Engineer: A tryptophan sits on one helix of this site, among aliphatic and charged side chains. The target is an RNA polymerase sigma factor 70 region 4 type 2 domain-containing protein from a Marinimicrobia bacterium.

Its sequence, possibly a single domain, is: MAQYVHLDQVPDTGYVETSREKEWRKEEVWAAVGRLPTKQRLVVMMRISQALPFKDIGNILDITEGSAKVNYHHGIKRVKLLLGNNQ

The starting minibinder is: DDEIEELLRERFKERVDEKSREILQLLLELARAKKEARKADDPDRDKIRPKIERLASAAKNLLAKMKKENKDPFMRDFYKLLFQVLIAAAND

The two are predicted to dock like this:
């Protein structure tokens, strides 16, 4: 029995190549959000998951709407820096 | 500009279900009830307190279930963070 998992030698086709790149990119972005400071991570996740208005996010977290906006902005900026994808 | 947001939105749709929407709605309703209680006079605050307790209990039960059932470690951590938000809110 093989001792290692086949890493999913998906047959390479032109179409699969593009899809694999996008899936890898999405996984990188997802992992980067996991590295954010807690409040930034909460605000980013709430905003992205439900498009909640920042006022509502602030109400849930007991912070101001402005603080929620700042945490979102800093969170997205940090994700971009972690990935180096602003080329 | 929106590439990161779009990629996150797509991944979120793939990994998150309607229950995360339900949890956030419960937390929002709880936050609104607490805001109402802060504005109310003492007698009216007592009328709002049972609603706050029911909403907090419902959110706690659903979060515990979602944290246990979801197999994605990232989403389990998200529900853990939301549980901490709920506990902080309940202690106010």
């Amino acid at each position: 029995m093989a001792q290692y998992v086949h890493l999913d030698q998906v047959p390479d086709t032109g179409y699969v190549e593009t899809s694999r790149e996008k899936e890898w990119r999405k996984e990188e972005v997802w992992a980067a959000v996991g590295r954010l400071p807690t409040k930034q991570r909460l605000v980013v996740m709430m905003r992205i998951s439900q498009a909640l208005p920042f006022k509502d996010i602030g109400n849930i977290l007991d912070i101001t709407e402005g603080s929620a906006k700042v945490n979102y902005h800093h969170g997205i900026k940090r994700v971009k820096l972690l990935l180096g994808n602003n080329q | 500009d929106d590439e990161i947001e779009e990629l996150l939105r797509e991944r979120f749709k793939e990994r998150v279900d309607e229950k995360s929407r339900e949890i956030l709605q419960l937390l929002l309703e709880l936050a609104r009830a607490k805001k109402e209680a802060r504005k109310a006079d003492d007698p009216d605050r007592d009328k709002i307190r049972p609603k706050i307790e029911r909403l907090a209990s419902a959110a706690k039960n659903l979060l515990a279930k979602m944290k246990k059932e979801n197999k994605d470690p990232f989403m389990r951590d998200f529900y853990k963070l939301l549980f901490q938000v709920l506990i902080a809110a309940a202690n106010d």

Analyst: That is target Trp30, which lies between the binder's first and fourth helices. All structures and binding effects here are computed, not measured.

Engineer: Each trial edits the best binder so far, the parent sequence. True or false: L7I+L24M+F74V binds less tightly than the starting design.

Analyst: False; it is predicted to bind more tightly. In helix 1, Ile7 keeps target Lys26 and Val29 but leaves Lys22 and Arg25. In helix 2, Met24 keeps target Gln50 and Leu52 but leaves Met46. In helix 4, Val74 stays against Trp30, which gains a hydrogen bond from binder Asp72. The smaller valine may make room there, though no edit is isolated. All three carry forward.

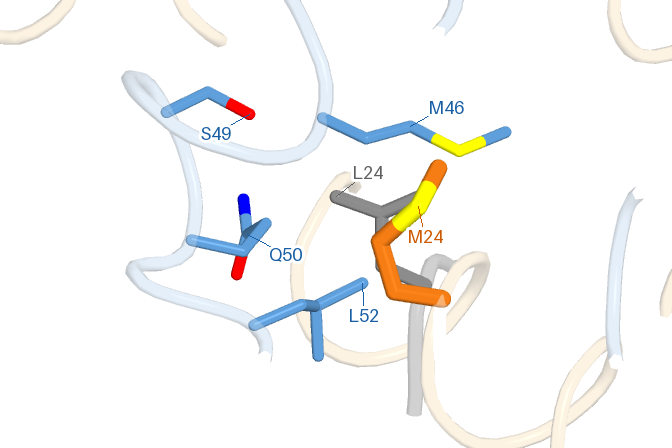
L24M is shown with target Met46, Ser49, Gln50 and Leu52, with the old side chain gray, the new one orange and the target blue. These views use one predicted model apiece and draw its polar contacts as dashes; the text counts only contacts that most of the models share.

Engineer: Would S20L+D77Q outcompete the parent sequence?

Analyst: Yes, by prediction it would. Ser20 in helix 2 only grazes target Gln50, whereas Leu20 rests against it, plausibly burying more surface. Position 77 in helix 4 just brushes target Arg41 either way. The pair carries forward, with the credit unresolved.

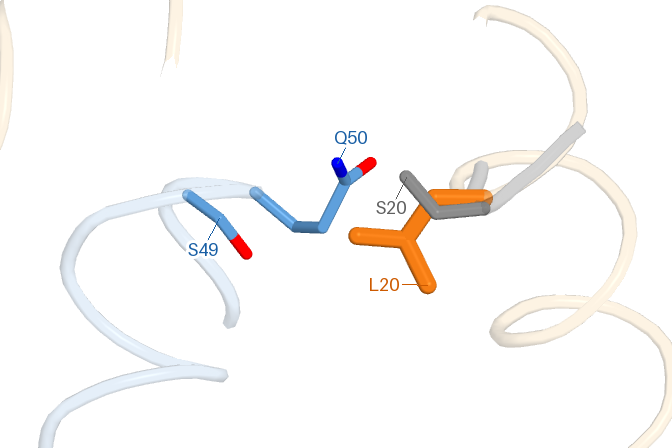
S20L is shown with target Ser49 and Gln50.

Engineer: Would you anticipate weaker binding from I7T+R15K+L81R?

Analyst: Yes, weaker binding is predicted. Thr7 keeps isoleucine's partners, while Lys15 in helix 1 loses arginine's salt bridge to target Glu27. In helix 4, Leu81 lies against target Thr38, Arg41 and Leu42, and arginine there puts a positive charge beside Arg41. Repulsion may contribute. The parent sequence stays.

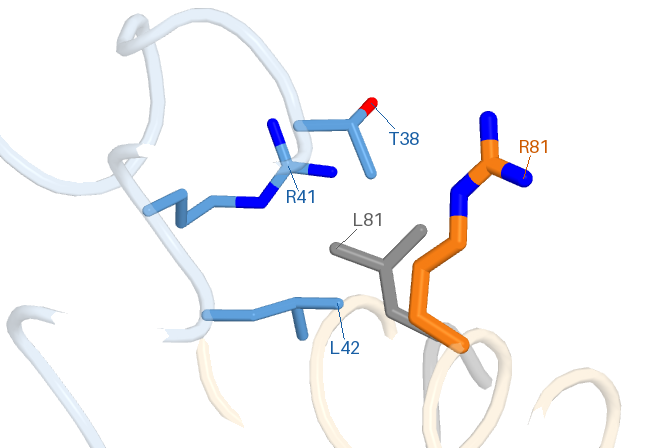
L81R is shown with target Thr38, Arg41 and Leu42.

Engineer: What does R11I+F78L do to binding?

Analyst: Predicted binding weakens. Arg11 in helix 1 forms salt bridges with target Glu23 and Glu27, which isoleucine cannot do, although it adds contact with Val29. Phe78 in helix 4 covers target Leu42, Met45 and Met46, while leucine reaches only Met45. Either loss could matter, and neither edit is kept.

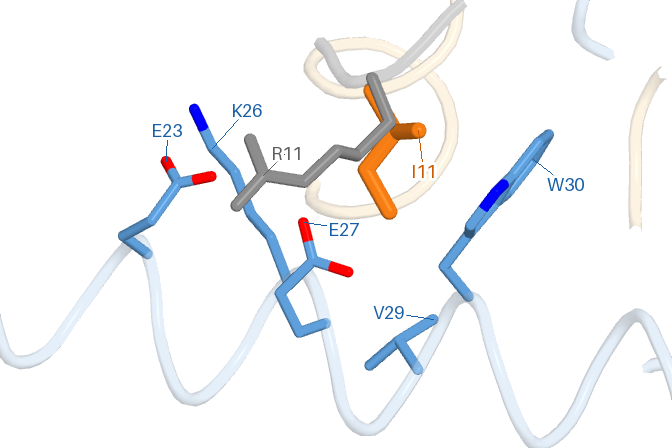
R11I is shown with target Glu23, Lys26, Glu27, Val29 and Trp30.

Engineer: Would M24K+K39A tighten or loosen the grip?

Analyst: Loosen it, the predictions say. Lys24 keeps methionine's partners and adds a hydrogen bond to the backbone of target Gln50, but a charge beside Leu52 may be costly. Position 39 in helix 2 has no lasting target contact either way, though binder Lys35 loses its hydrogen bond to target Asn59. The pair is dropped.

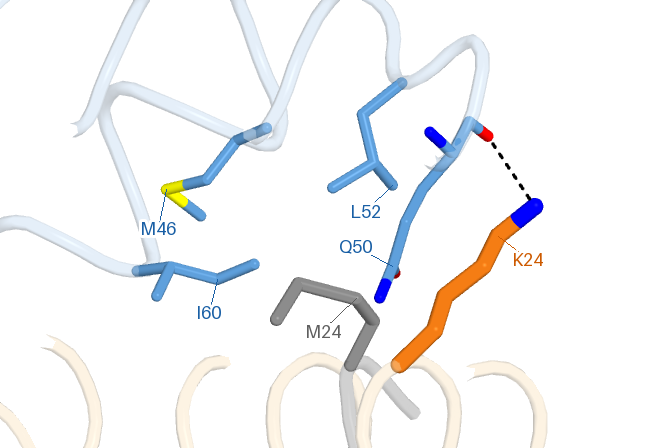
M24K is shown with target Met46, Gln50, Leu52 and Ile60.

Engineer: True or false: V16G+A31N binds less tightly than the parent sequence.

Analyst: False; predicted binding is roughly equal. Glycine removes loop residue Val16's faint contact with target Gln50. In helix 2, Asn31 meets target Asn59 as alanine does and adds a hydrogen bond to its backbone. There is no evident net gain, so the parent sequence stands.

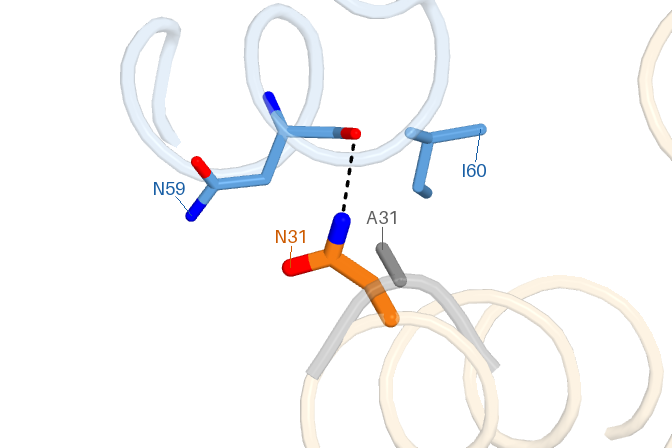
A31N is shown with target Asn59 and Ile60.

Engineer: Would L20P+M24Q outcompete the parent sequence?

Analyst: No, it is predicted to lose by a wide margin. Pro20 gives up most of leucine's contact with target Gln50 and, lacking a backbone NH, may disturb helix 2. Gln24 still meets target Gln50 and Leu52 but is more polar than methionine. Both are discarded.

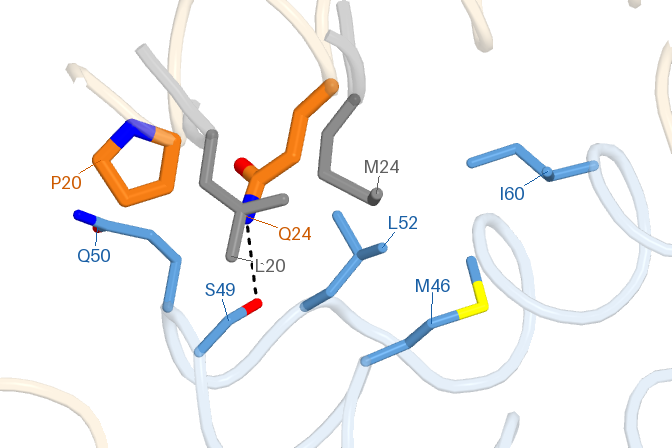
M24Q and L20P are shown with target Met46, Ser49, Gln50, Leu52 and Ile60.

Engineer: Should we expect R15K+R21K to bind less well?

Analyst: No, comparable binding is expected. Lys15 stays against target Trp30 without the Glu27 salt bridge, and position 21 in helix 2 only skims target Gln50 before and after. That bridge seems dispensable, which shifts suspicion for the earlier loss toward I7T or L81R. The parent sequence remains.

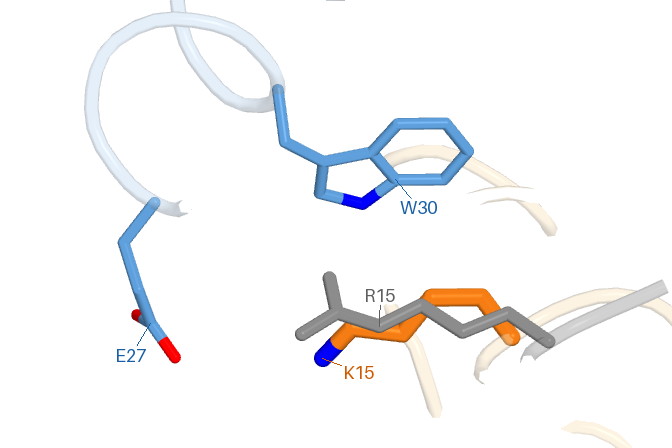
R15K is shown with target Glu27 and Trp30.

Engineer: What consequence does L20P+L27K+L28I have?

Analyst: Predicted binding becomes far weaker. Pro20 again nearly loses target Gln50. Farther along helix 2, Lys27 replaces leucine with a charge beside hydrophobic target Ile60, and Ile28 trades target Asp56 and Ile60 for Leu52. Proline is common to two large losses, which makes it suspect, though it never appears alone. Nothing is kept.

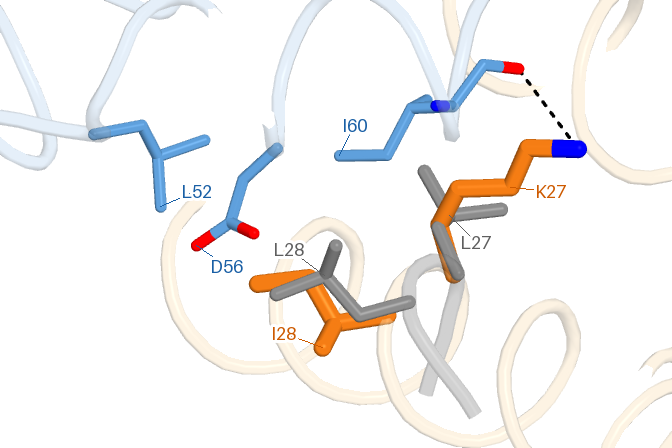
L28I and L27K are shown with target Leu52, Asp56 and Ile60.

Engineer: Would R9Y+V74F tighten or loosen the grip?

Analyst: Loosen it greatly, by prediction. Arg9 in helix 1 leans on target Ile48, which tyrosine hardly reaches. Phe74 keeps target Trp30 but loses valine's contact with Gly34. The ring may be too bulky there, consistent with the earlier gain when it is replaced. The pair is set aside.

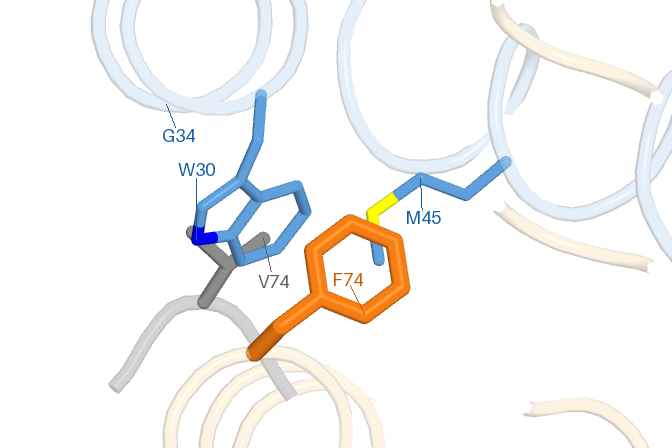
V74F is shown with target Trp30, Gly34 and Met45.

Engineer: True or false: F12L+D72Y binds less tightly than the parent sequence.

Analyst: True, it is predicted to bind less tightly. Leu12 in helix 1 retains phenylalanine's partners, target Trp30, Met45, Ile48 and Ser49. In the loop, Tyr72 loses aspartate's hydrogen bond and all steady contact with Trp30, a plausible cause. Binder Ile7 also slips off target Lys26 and Val29. The parent sequence holds.

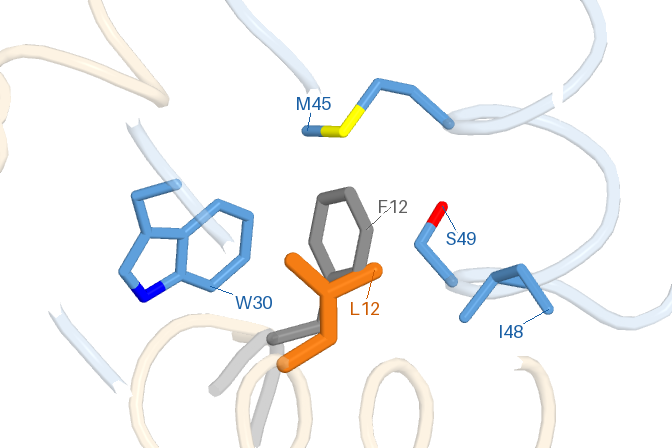
F12L is shown with target Trp30, Met45, Ile48 and Ser49.

Engineer: Would E3S+R15K outcompete the parent sequence?

Analyst: Plausibly not; the predictions have them evenly matched. Ser3 in helix 1 gives up glutamate's salt bridge to target Arg25, while Lys15 this time keeps both target Glu27 and Trp30. The Arg25 pairing appears to add little, perhaps because water competes for it. Neither edit is adopted.

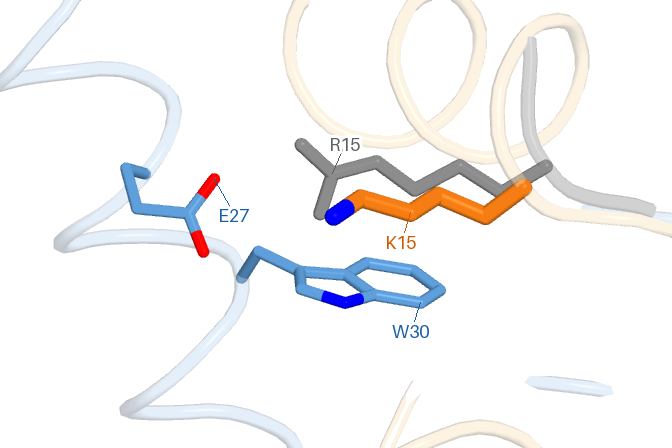
R15K is shown with target Glu27 and Trp30.

Engineer: Would you anticipate weaker binding from F12S+L81D?

Analyst: No, better binding is predicted. Ser12 keeps target Trp30 and Ser49 but leaves Met45 and Ile48, and binder Met75 now meets Met45. Asp81 retains target Thr38 and Leu42 and forms a salt bridge with Arg41. Since arginine at 81 accompanies a loss, charge matching is a reasonable inference, although Ser12 may contribute. Both carry forward.

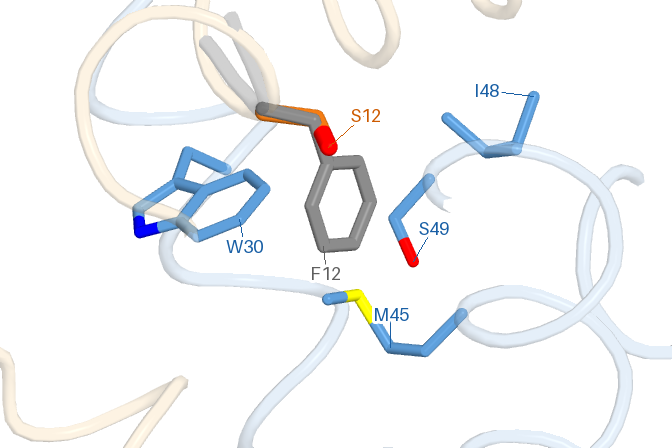
F12S is shown with target Trp30, Met45, Ile48 and Ser49.

Engineer: What does L8Q+S12P do to binding?

Analyst: Predicted binding weakens sharply, and the binder shifts on the target. Leu8 in helix 1 sits among target Val29, Trp30, Val33 and Ile48, and polar glutamine loses both valines. Pro12 loses serine's contacts and may distort the helix. Either could explain the shift, and both are dropped.

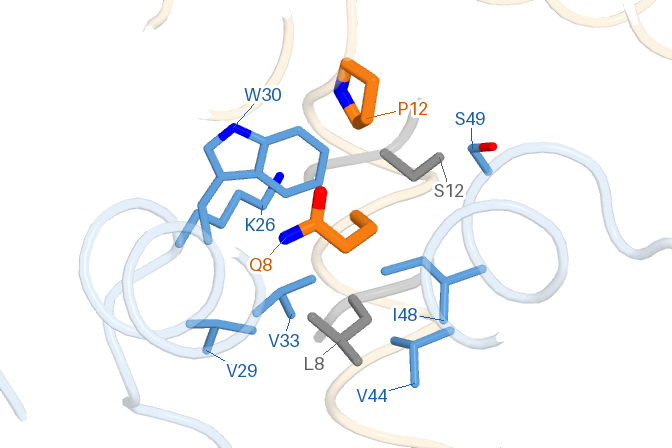
L8Q and S12P are shown with target Lys26, Val29, Trp30, Val33, Val44, Ile48 and Ser49.

Engineer: Would R9Y+L82I tighten or loosen the grip?

Analyst: Neither, by prediction. Tyr9 again has little contact with target Ile48, and Ile82 in helix 4 draws back from target Leu42, which leucine touches. Tolerance of R9Y here points toward V74F for the earlier large loss, though the parent sequence differs. Neither edit is retained.

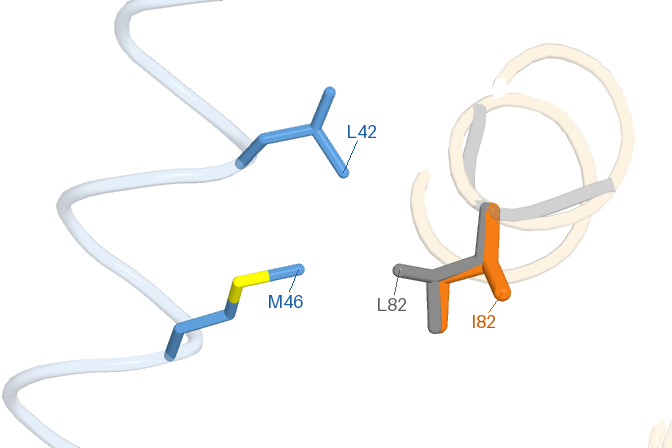
L82I is shown with target Leu42 and Met46.

Engineer: True or false: D1I+L82F binds less tightly than the parent sequence.

Analyst: True, weaker binding is predicted. At the binder's N terminus, Ile1 loses aspartate's salt bridge to target Lys80. Phe82 keeps target Leu42 and adds Met46, but binder Ser12 loses Trp30 and Val74 trades Val33 for Gly34. The lost bridge or the added bulk could be responsible. The parent sequence stays.

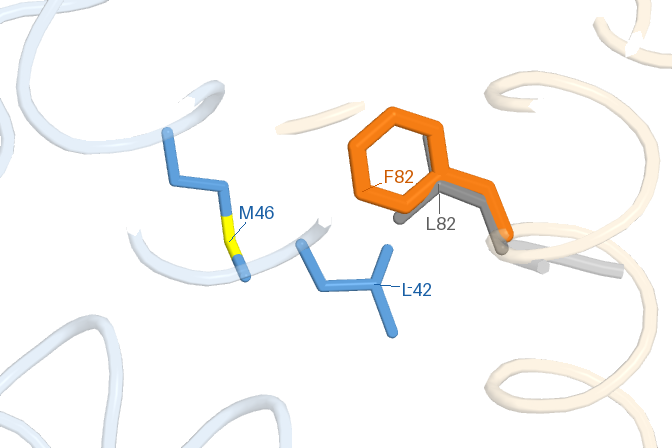
L82F is shown with target Leu42 and Met46.

Engineer: Which design is best overall?

Analyst: The one carrying L7I+F12S+S20L+L24M+F74V+D77Q+L81D. It is predicted to bind far better than the start, with a confidently modelled interface.

Its sequence is: DDEIEEILRERSKERVDEKLREIMQLLLELARAKKEARKADDPDRDKIRPKIERLASAAKNLLAKMKKENKDPVMRQFYKDLFQVLIAAAND

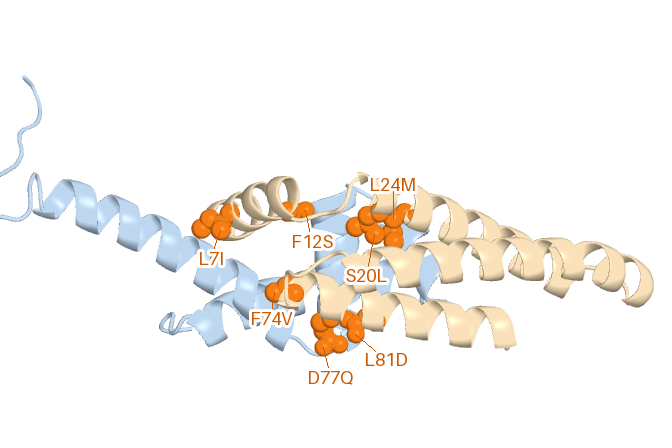
The final complex is shown with the target pale blue, the binder pale orange and the side chains that differ from the start as orange spheres.

Engineer: What does this target want from a binder?

Analyst: With the caution that edits always come in groups, the predictions favor surrounding target Trp30 with an aliphatic Leu8, a compact Val74 and a hydrogen-bonding Asp72, while position 12 can be as small as serine. They favor Phe78 over target Leu42, Met45 and Met46, and nonpolar side chains at binder 20, 24, 27 and 28 along target Gln50, Leu52 and Ile60.

They also favor opposite charges: binder Arg11 against target Glu23 and Glu27, Asp81 against Arg41, and possibly Asp1 against Lys80. Binder positions 3, 9, 15, 16, 21 and 31 appear more forgiving.

The predictions argue against proline at helical positions 12 and 20, a positive charge at 81, polar replacements at 8, 24 and 27, and phenylalanine at 74 or perhaps 82.